User: What is the target, and where does the binder sit?

Advisor: It is a Knr4/Smi1-like domain-containing protein from a Bacteroidota bacterium, possibly just one domain of it. The binder, a nanobody, sits across helices and neighbouring strands and loops. All structures and outcomes here are model predictions, so experiments might show something different.

User: Here is the target: MPEVDTPTLPPEYYRWLETARRFPMLNVWREGVLCSVKLSYLLEPQRGERDLFAHLERVRRFFPEGYLPLAYDVFGNLLLWDMREGAVYLHWQGTPPSRRIKVAPSLEDLCEKLYYRPIH

And the starting nanobody: DVQLVESGGGVVQPGGSLRLSCVASGYTFSDYVHGWYRQAPGKEREKVAHILLGGMTLYADSAKGRFTISRDESKNTVYLQMNSLRPEDTAAYYCRAYDPDEDRIYWGQGTLVTVSS

Predicted structure:
């Protein structure tokens, strides 16, 4: 069936989205340094002109088939979900797509890594 | 320093129930993700259940429908209610606390669960 009126994603995707709305901070190791990433822009599977479809088109140009963009920060670092194998990657802006860093083996494992640090 | 002390393990017949407790100290309880893992002899330690920041629970397929993770923040305690126990559930059960801000994992010493006649 080539036609879909509303995108349907697995239940773990919606759990991720609910979690990330409340806990948008993720720490990732980069060359021996623990770096904080704030997932400021969550990409939703709504049928909007710009949100999901624009990022899917860009992802398809540069990343393997089956990757779904999840979120990005203000610096353009991009969180990606490999829907076929389940792993989640972070791509640092300005690096080759092949140099992406695995941050979790699944969306469920990613959710345990999310936190919130209030401003004091 | 972070401490996790499990209790509630024991010997139970198939079909029985046990409630495991994990009392935590040395950190702000609500800032950590908590979980239960288990390890049977000769097998790798495996995830059983997690309770995330904000209270969402996640279960391994082997635990769904039979086990319930919960927490009581006023007592700094995480629980695992295990019902309809099977011999395959025999394992050492470990409490795990994870600090996502510092990316650090802490383990308890474990409590043994044996399901047999």

What do G54V and Y98F do?

Advisor: The binder's Gly54, in CDR2, grazes target Arg22 and Phe23, while its Tyr98, in CDR3, rests against target Glu112 and Lys113. The pair is predicted to destabilize the complex, so the baseline, the best design so far, stays. No reliable pose emerges to explain why.

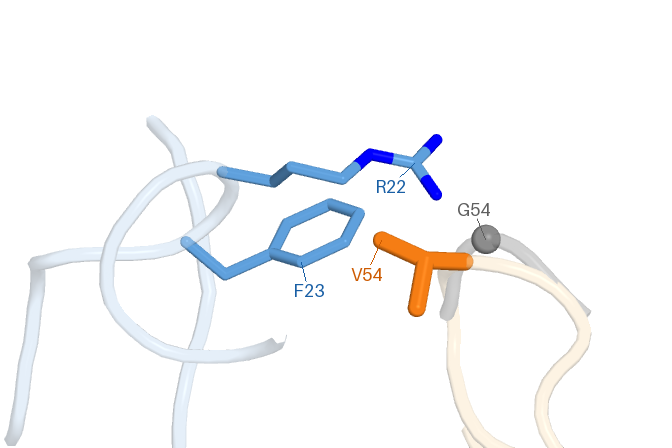
G54V overlaid on the earlier pose near target Arg22 and Phe23, with the old side chain gray, the new orange and target residues blue. The close-ups each come from a single predicted structure, whose polar contacts are dashed; the discussion ignores those that don't recur across predictions.

User: What about L53I with E102D?

Advisor: Leu53 in CDR2 lies against target Phe23 and Tyr115, and Glu102 in CDR3 brushes target Leu34. This step is also predicted to destabilize the complex and is dropped. Both replacements are conservative, but the pose is uncertain and neither can be singled out.

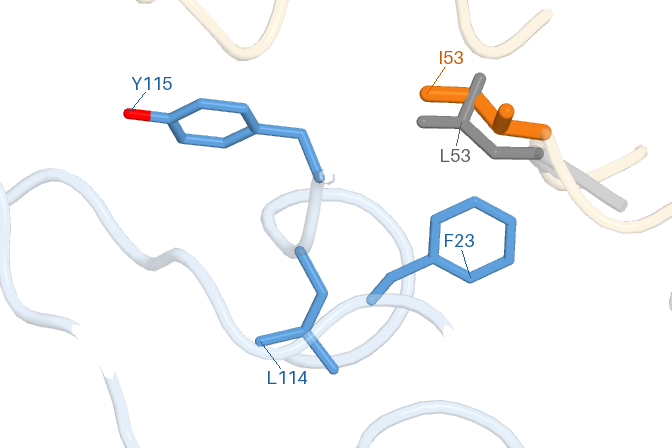
L53I overlaid on the earlier pose, beside target Phe23, Leu114 and Tyr115.

User: And D101Y?

Advisor: Asp101 in CDR3 forms a salt bridge with target Arg117, touches Tyr115 and has a backbone hydrogen bond to Asn27. The replacement is predicted to stabilize the complex and joins the baseline. Tyrosine keeps the backbone bond and lies against Tyr115 and Arg117, so its larger surface may outweigh the lost salt bridge.

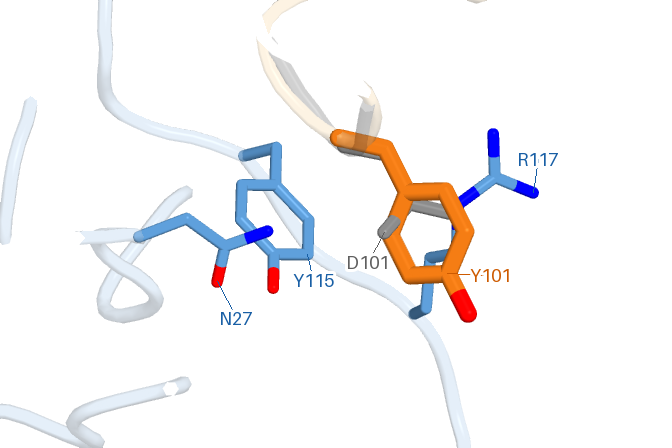
D101Y with target Asn27, Tyr115 and Arg117.

User: What happens with L58F?

Advisor: Leu58 in CDR2 touches target Glu108. Phenylalanine is predicted to stabilize the complex and is carried forward. It keeps that contact and also reaches target Arg15, probably because the broader ring spans both helical residues.

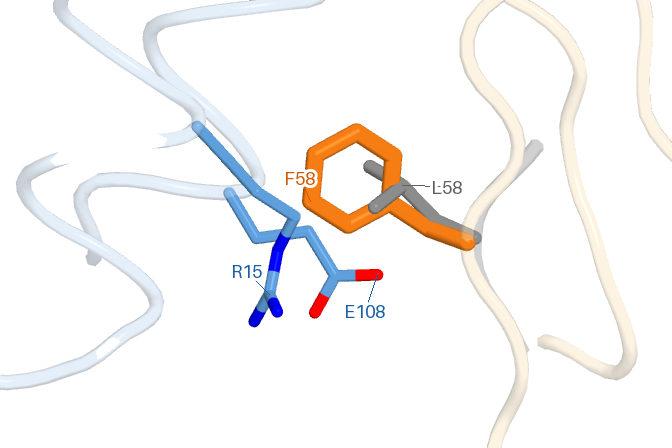
L58F with target Arg15 and Glu108.

User: How about D31Y with H50R?

Advisor: Asp31 in CDR1 skims target Arg117. His50 in CDR2 touches target Glu108 and Glu112, hydrogen-bonding to the latter. Together the replacements are predicted to stabilize the complex greatly, and both enter the baseline.

Arg50 forms salt bridges with target Glu108, Asp109 and Glu112, whereas Tyr31 makes no lasting contact. Elsewhere, binder Phe58 gains contact with target Cys111, binder Tyr98 hydrogen-bonds to target Lys113, and binder Lys47 loses a salt bridge to Glu112. A long, positive side chain in an acidic patch is the likely explanation, though this step does not isolate it.

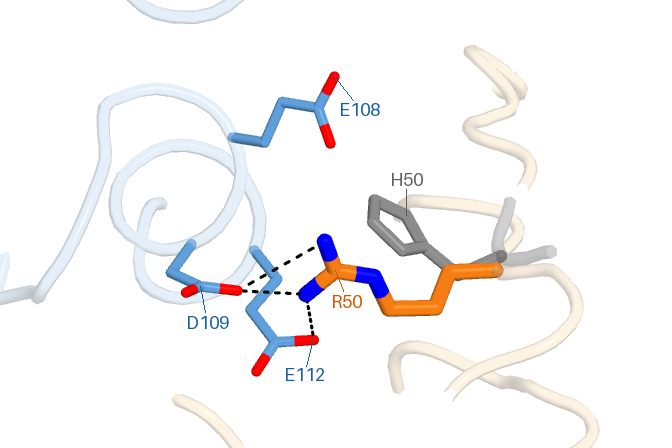
H50R with target Glu108, Asp109 and Glu112.

User: What does R50E do?

Advisor: The binder's Arg50 pairs with that acidic patch. Reversing its charge is predicted to destabilize the complex severely, so arginine stays. Glutamate sits against target Glu112, where like charges presumably repel, and binder Tyr98 loses its hydrogen bond to Lys113.

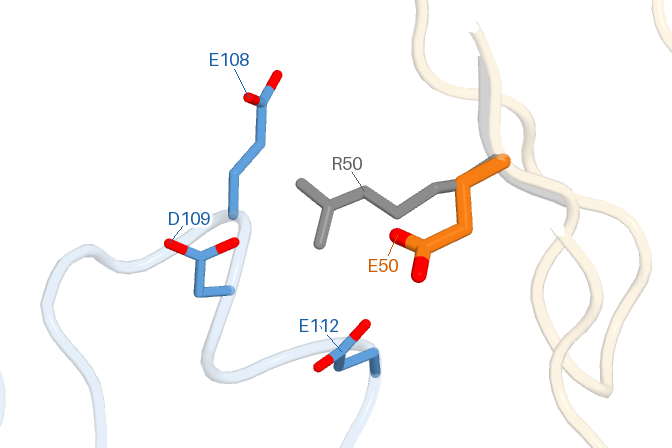
R50E with target Glu108, Asp109 and Glu112.

User: And L52S with D103Y?

Advisor: Leu52 in CDR2 rests on target Cys111 and Glu112. Asp103 in CDR3 hydrogen-bonds to target Trp29 and forms a salt bridge with Lys113. The pair is predicted to destabilize the complex greatly and is discarded. No dependable pose results, so lost packing and lost charge pairing are only possible causes.

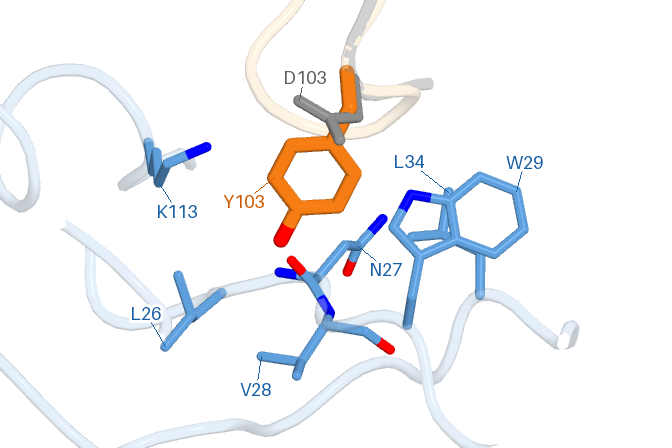
D103Y overlaid on the earlier pose, near target Trp29, Leu34 and Lys113.

User: What about R50H with F58L?

Advisor: Binder Arg50 bridges the acidic patch, and binder Phe58 touches target Arg15, Glu108 and Cys111. Restoring both starting residues is predicted to destabilize the complex sharply, and the baseline stands. Histidine offers just a hydrogen bond to Glu112, leucine reaches only Glu108, and binder Met56 loses contact with target Glu18. Both reversions probably contribute.

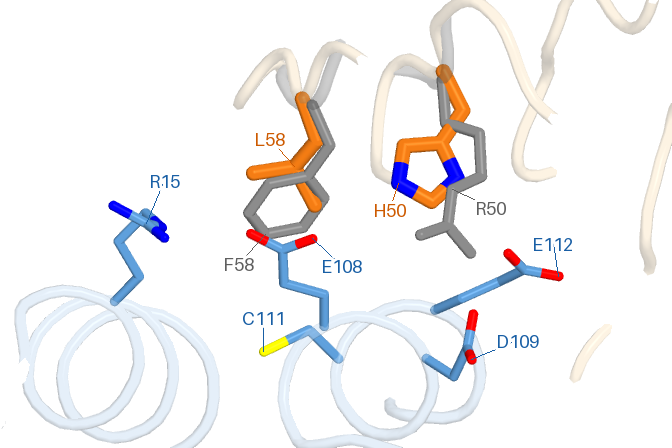
F58L and R50H with target Arg15, Glu108, Asp109, Cys111 and Glu112.

User: How does Y98K fare?

Advisor: The binder's Tyr98 lies against target Glu112 and Lys113, hydrogen-bonding to the latter. Lysine is predicted to destabilize the complex greatly and is not kept. It gains a salt bridge to Glu112 but comes close to the positive Lys113. A neutral ring may better suit adjacent opposite charges.

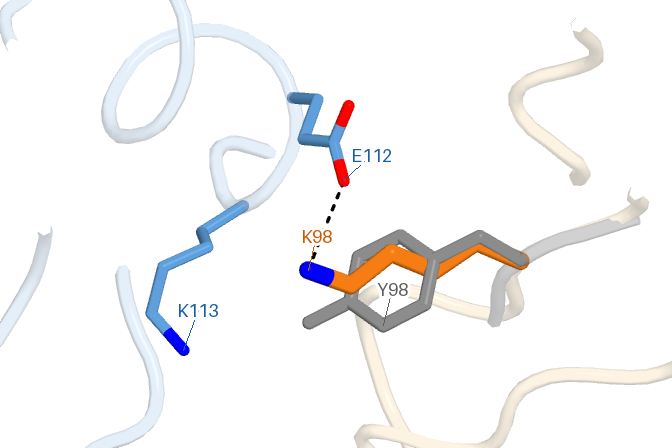
Y98K with target Glu112 and Lys113.

User: And Y101R?

Advisor: Binder Tyr101 touches target Tyr115 and Arg117 and has the backbone bond to Asn27. Predicted stability is about unchanged, so tyrosine remains. Arginine preserves the backbone bond and the Tyr115 contact, suggesting that a ring is not essential here.

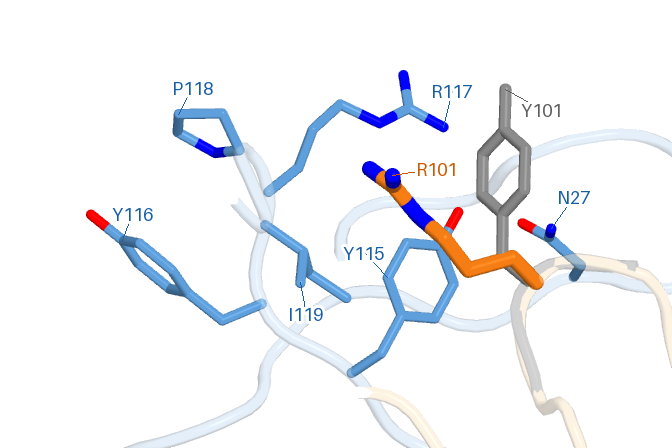
Y101R with target Asn27, Tyr115, Arg117 and their neighbours.

User: What do G54Q and Y98N do?

Advisor: In the current baseline, binder Gly54 has a backbone hydrogen bond to target Arg22, and binder Tyr98 engages Glu112 and Lys113. This step is predicted to destabilize the complex severely and is dropped. The pose is unresolved, although crowding at 54 and losing the ring at 98 are both plausible causes.

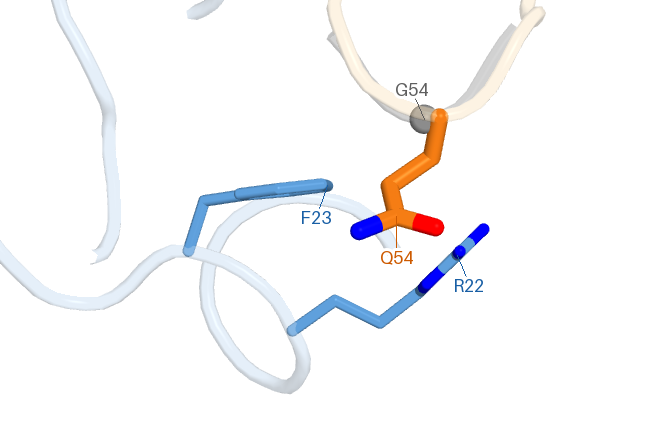
G54Q overlaid on the earlier pose, beside target Arg22 and Phe23.

User: What about Y101K?

Advisor: Binder Tyr101 again starts in contact with target Asn27, Tyr115 and Arg117. Lysine is predicted to leave stability much the same, and the baseline holds. All those contacts persist despite the like charge of Arg117, perhaps because lysine's long carbon chain substitutes for the ring.

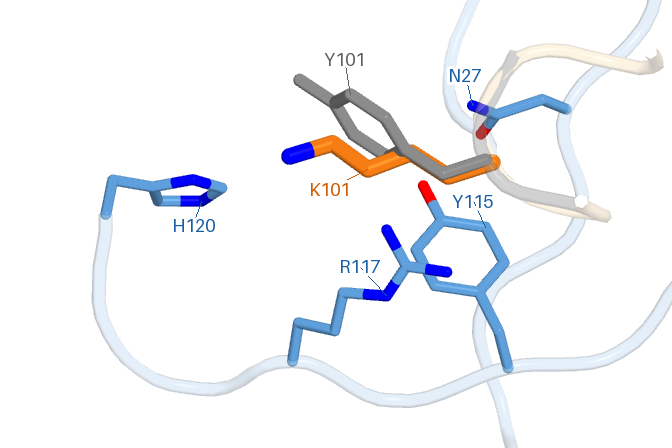
Y101K with target Asn27, Tyr115, Arg117 and His120.

User: And G54Y with P100D?

Advisor: Binder Gly54 has its backbone bond to target Arg22, while Pro100 in CDR3 nestles against target Lys113 and Tyr115. Together these replacements are predicted to destabilize the complex greatly, so neither is kept. With no trustworthy pose, contacts cannot explain it, though replacing glycine or proline can alter a loop's shape.

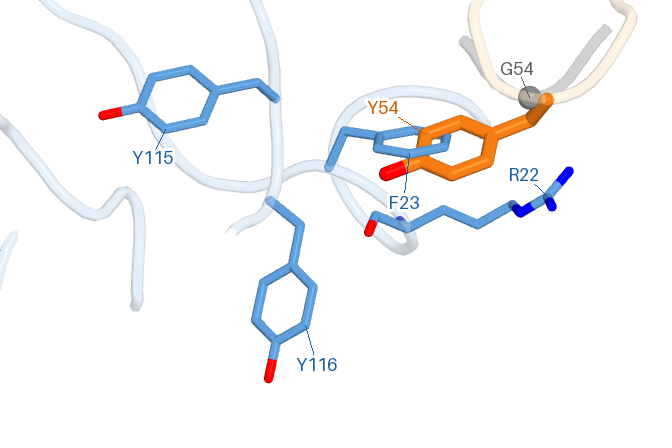
G54Y overlaid on the earlier pose, near target Arg22, Phe23, Tyr115 and Tyr116.

User: How about M56K with Y101G?

Advisor: Met56 in CDR2 touches target Arg15 and Glu18, and binder Tyr101 lies on Tyr115 and Arg117. The combination is predicted to destabilize the complex sharply and is set aside.

Lys56 forms a salt bridge with Glu18 but leaves Arg15, and Gly101 retains only the backbone bond to target Asn27. Binder Pro100 gains a backbone bond to Asn27, while binder Tyr98 and Asp103 lose their polar links to Lys113. The losses seem to outweigh the gains, but each replacement's share is unknown.

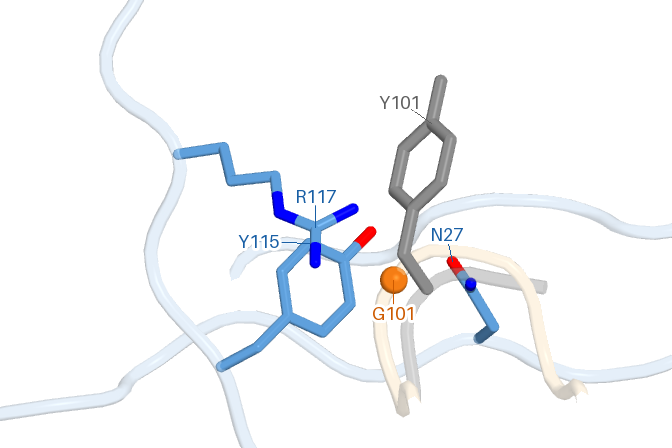
Y101G with target Asn27, Tyr115 and Arg117.

User: What happens with G54W?

Advisor: Binder Gly54 contributes the backbone bond to target Arg22. Tryptophan is predicted to destabilize the complex, so glycine stays. The ring touches target Glu18, Thr19, Arg22 and Phe23, but the backbone bond disappears. The loop geometry glycine permits may matter more than added contact.

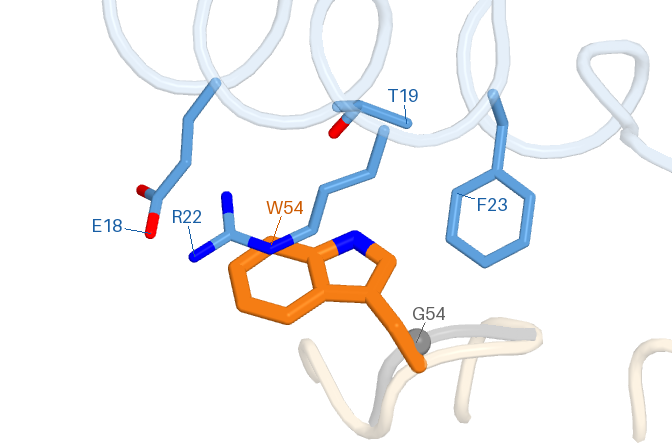
G54W with target Glu18, Thr19, Arg22 and Phe23.

User: And R50H with Y101D?

Advisor: Binder Arg50 pairs with the acidic patch, and binder Tyr101 contacts Asn27, Tyr115 and Arg117. Reverting both is predicted to destabilize the complex greatly, leaving the baseline intact.

His50 keeps only a hydrogen bond to target Glu112. Asp101 retains tyrosine's contacts, adding a hydrogen bond to Tyr115 and a salt bridge to Arg117. Binder Lys47 regains its bridge to Glu112, but binder Tyr98 and Asp103 lose their polar links to Lys113. The new bonds apparently cannot make up for what is lost.

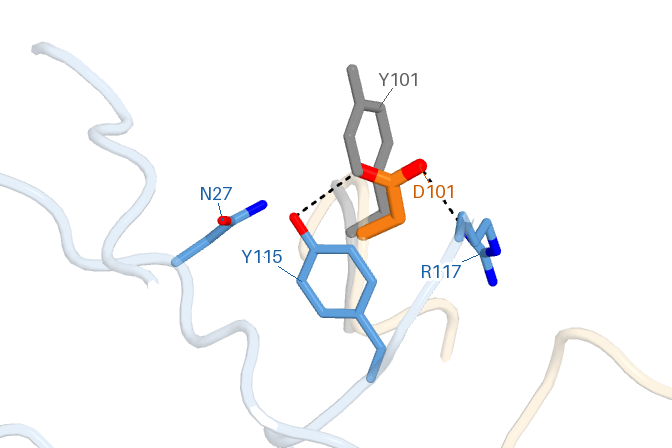
Y101D with target Asn27, Tyr115 and Arg117.

User: Which design is best overall?

Advisor: The baseline carrying D31Y, H50R, L58F and D101Y. Together they are predicted to stabilize the complex greatly relative to the start, with a confidently modelled interface.

Its sequence is: DVQLVESGGGVVQPGGSLRLSCVASGYTFSYYVHGWYRQAPGKEREKVARILLGGMTFYADSAKGRFTISRDESKNTVYLQMNSLRPEDTAAYYCRAYDPYEDRIYWGQGTLVTVSS

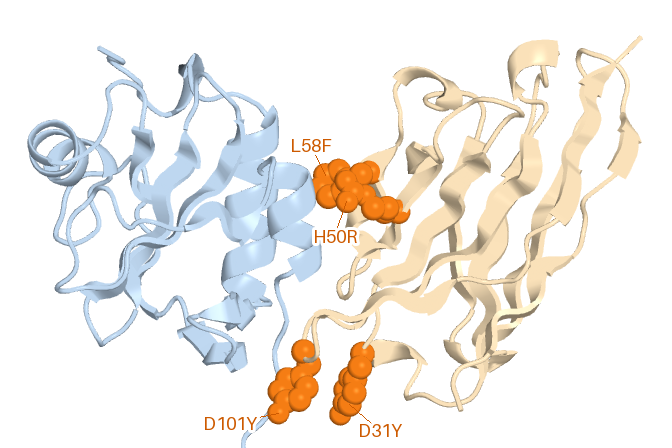
The whole final complex, with the target pale blue, the binder pale orange and side chains that differ from the start as orange spheres.

User: What does this target want from a binder?

Advisor: The predictions favor arginine at binder position 50, facing target Glu108, Asp109 and Glu112, with binder Lys47 and Arg96 adding salt bridges to that patch. They favor phenylalanine at 58, tyrosine at 98, and a large side chain at 101 against target Tyr115, where tyrosine, arginine and lysine do about equally well.

They also favor keeping the binder's Gly54. Its Leu52, Leu53, Met56, Pro100 and Asp103 look worth preserving, although each is replaced only alongside another residue, and Tyr31 has no demonstrated benefit of its own. The predictions argue against negative charge at 50, lysine at 98 and bulk at 54, and against assuming that a new salt bridge pays for the contacts it displaces.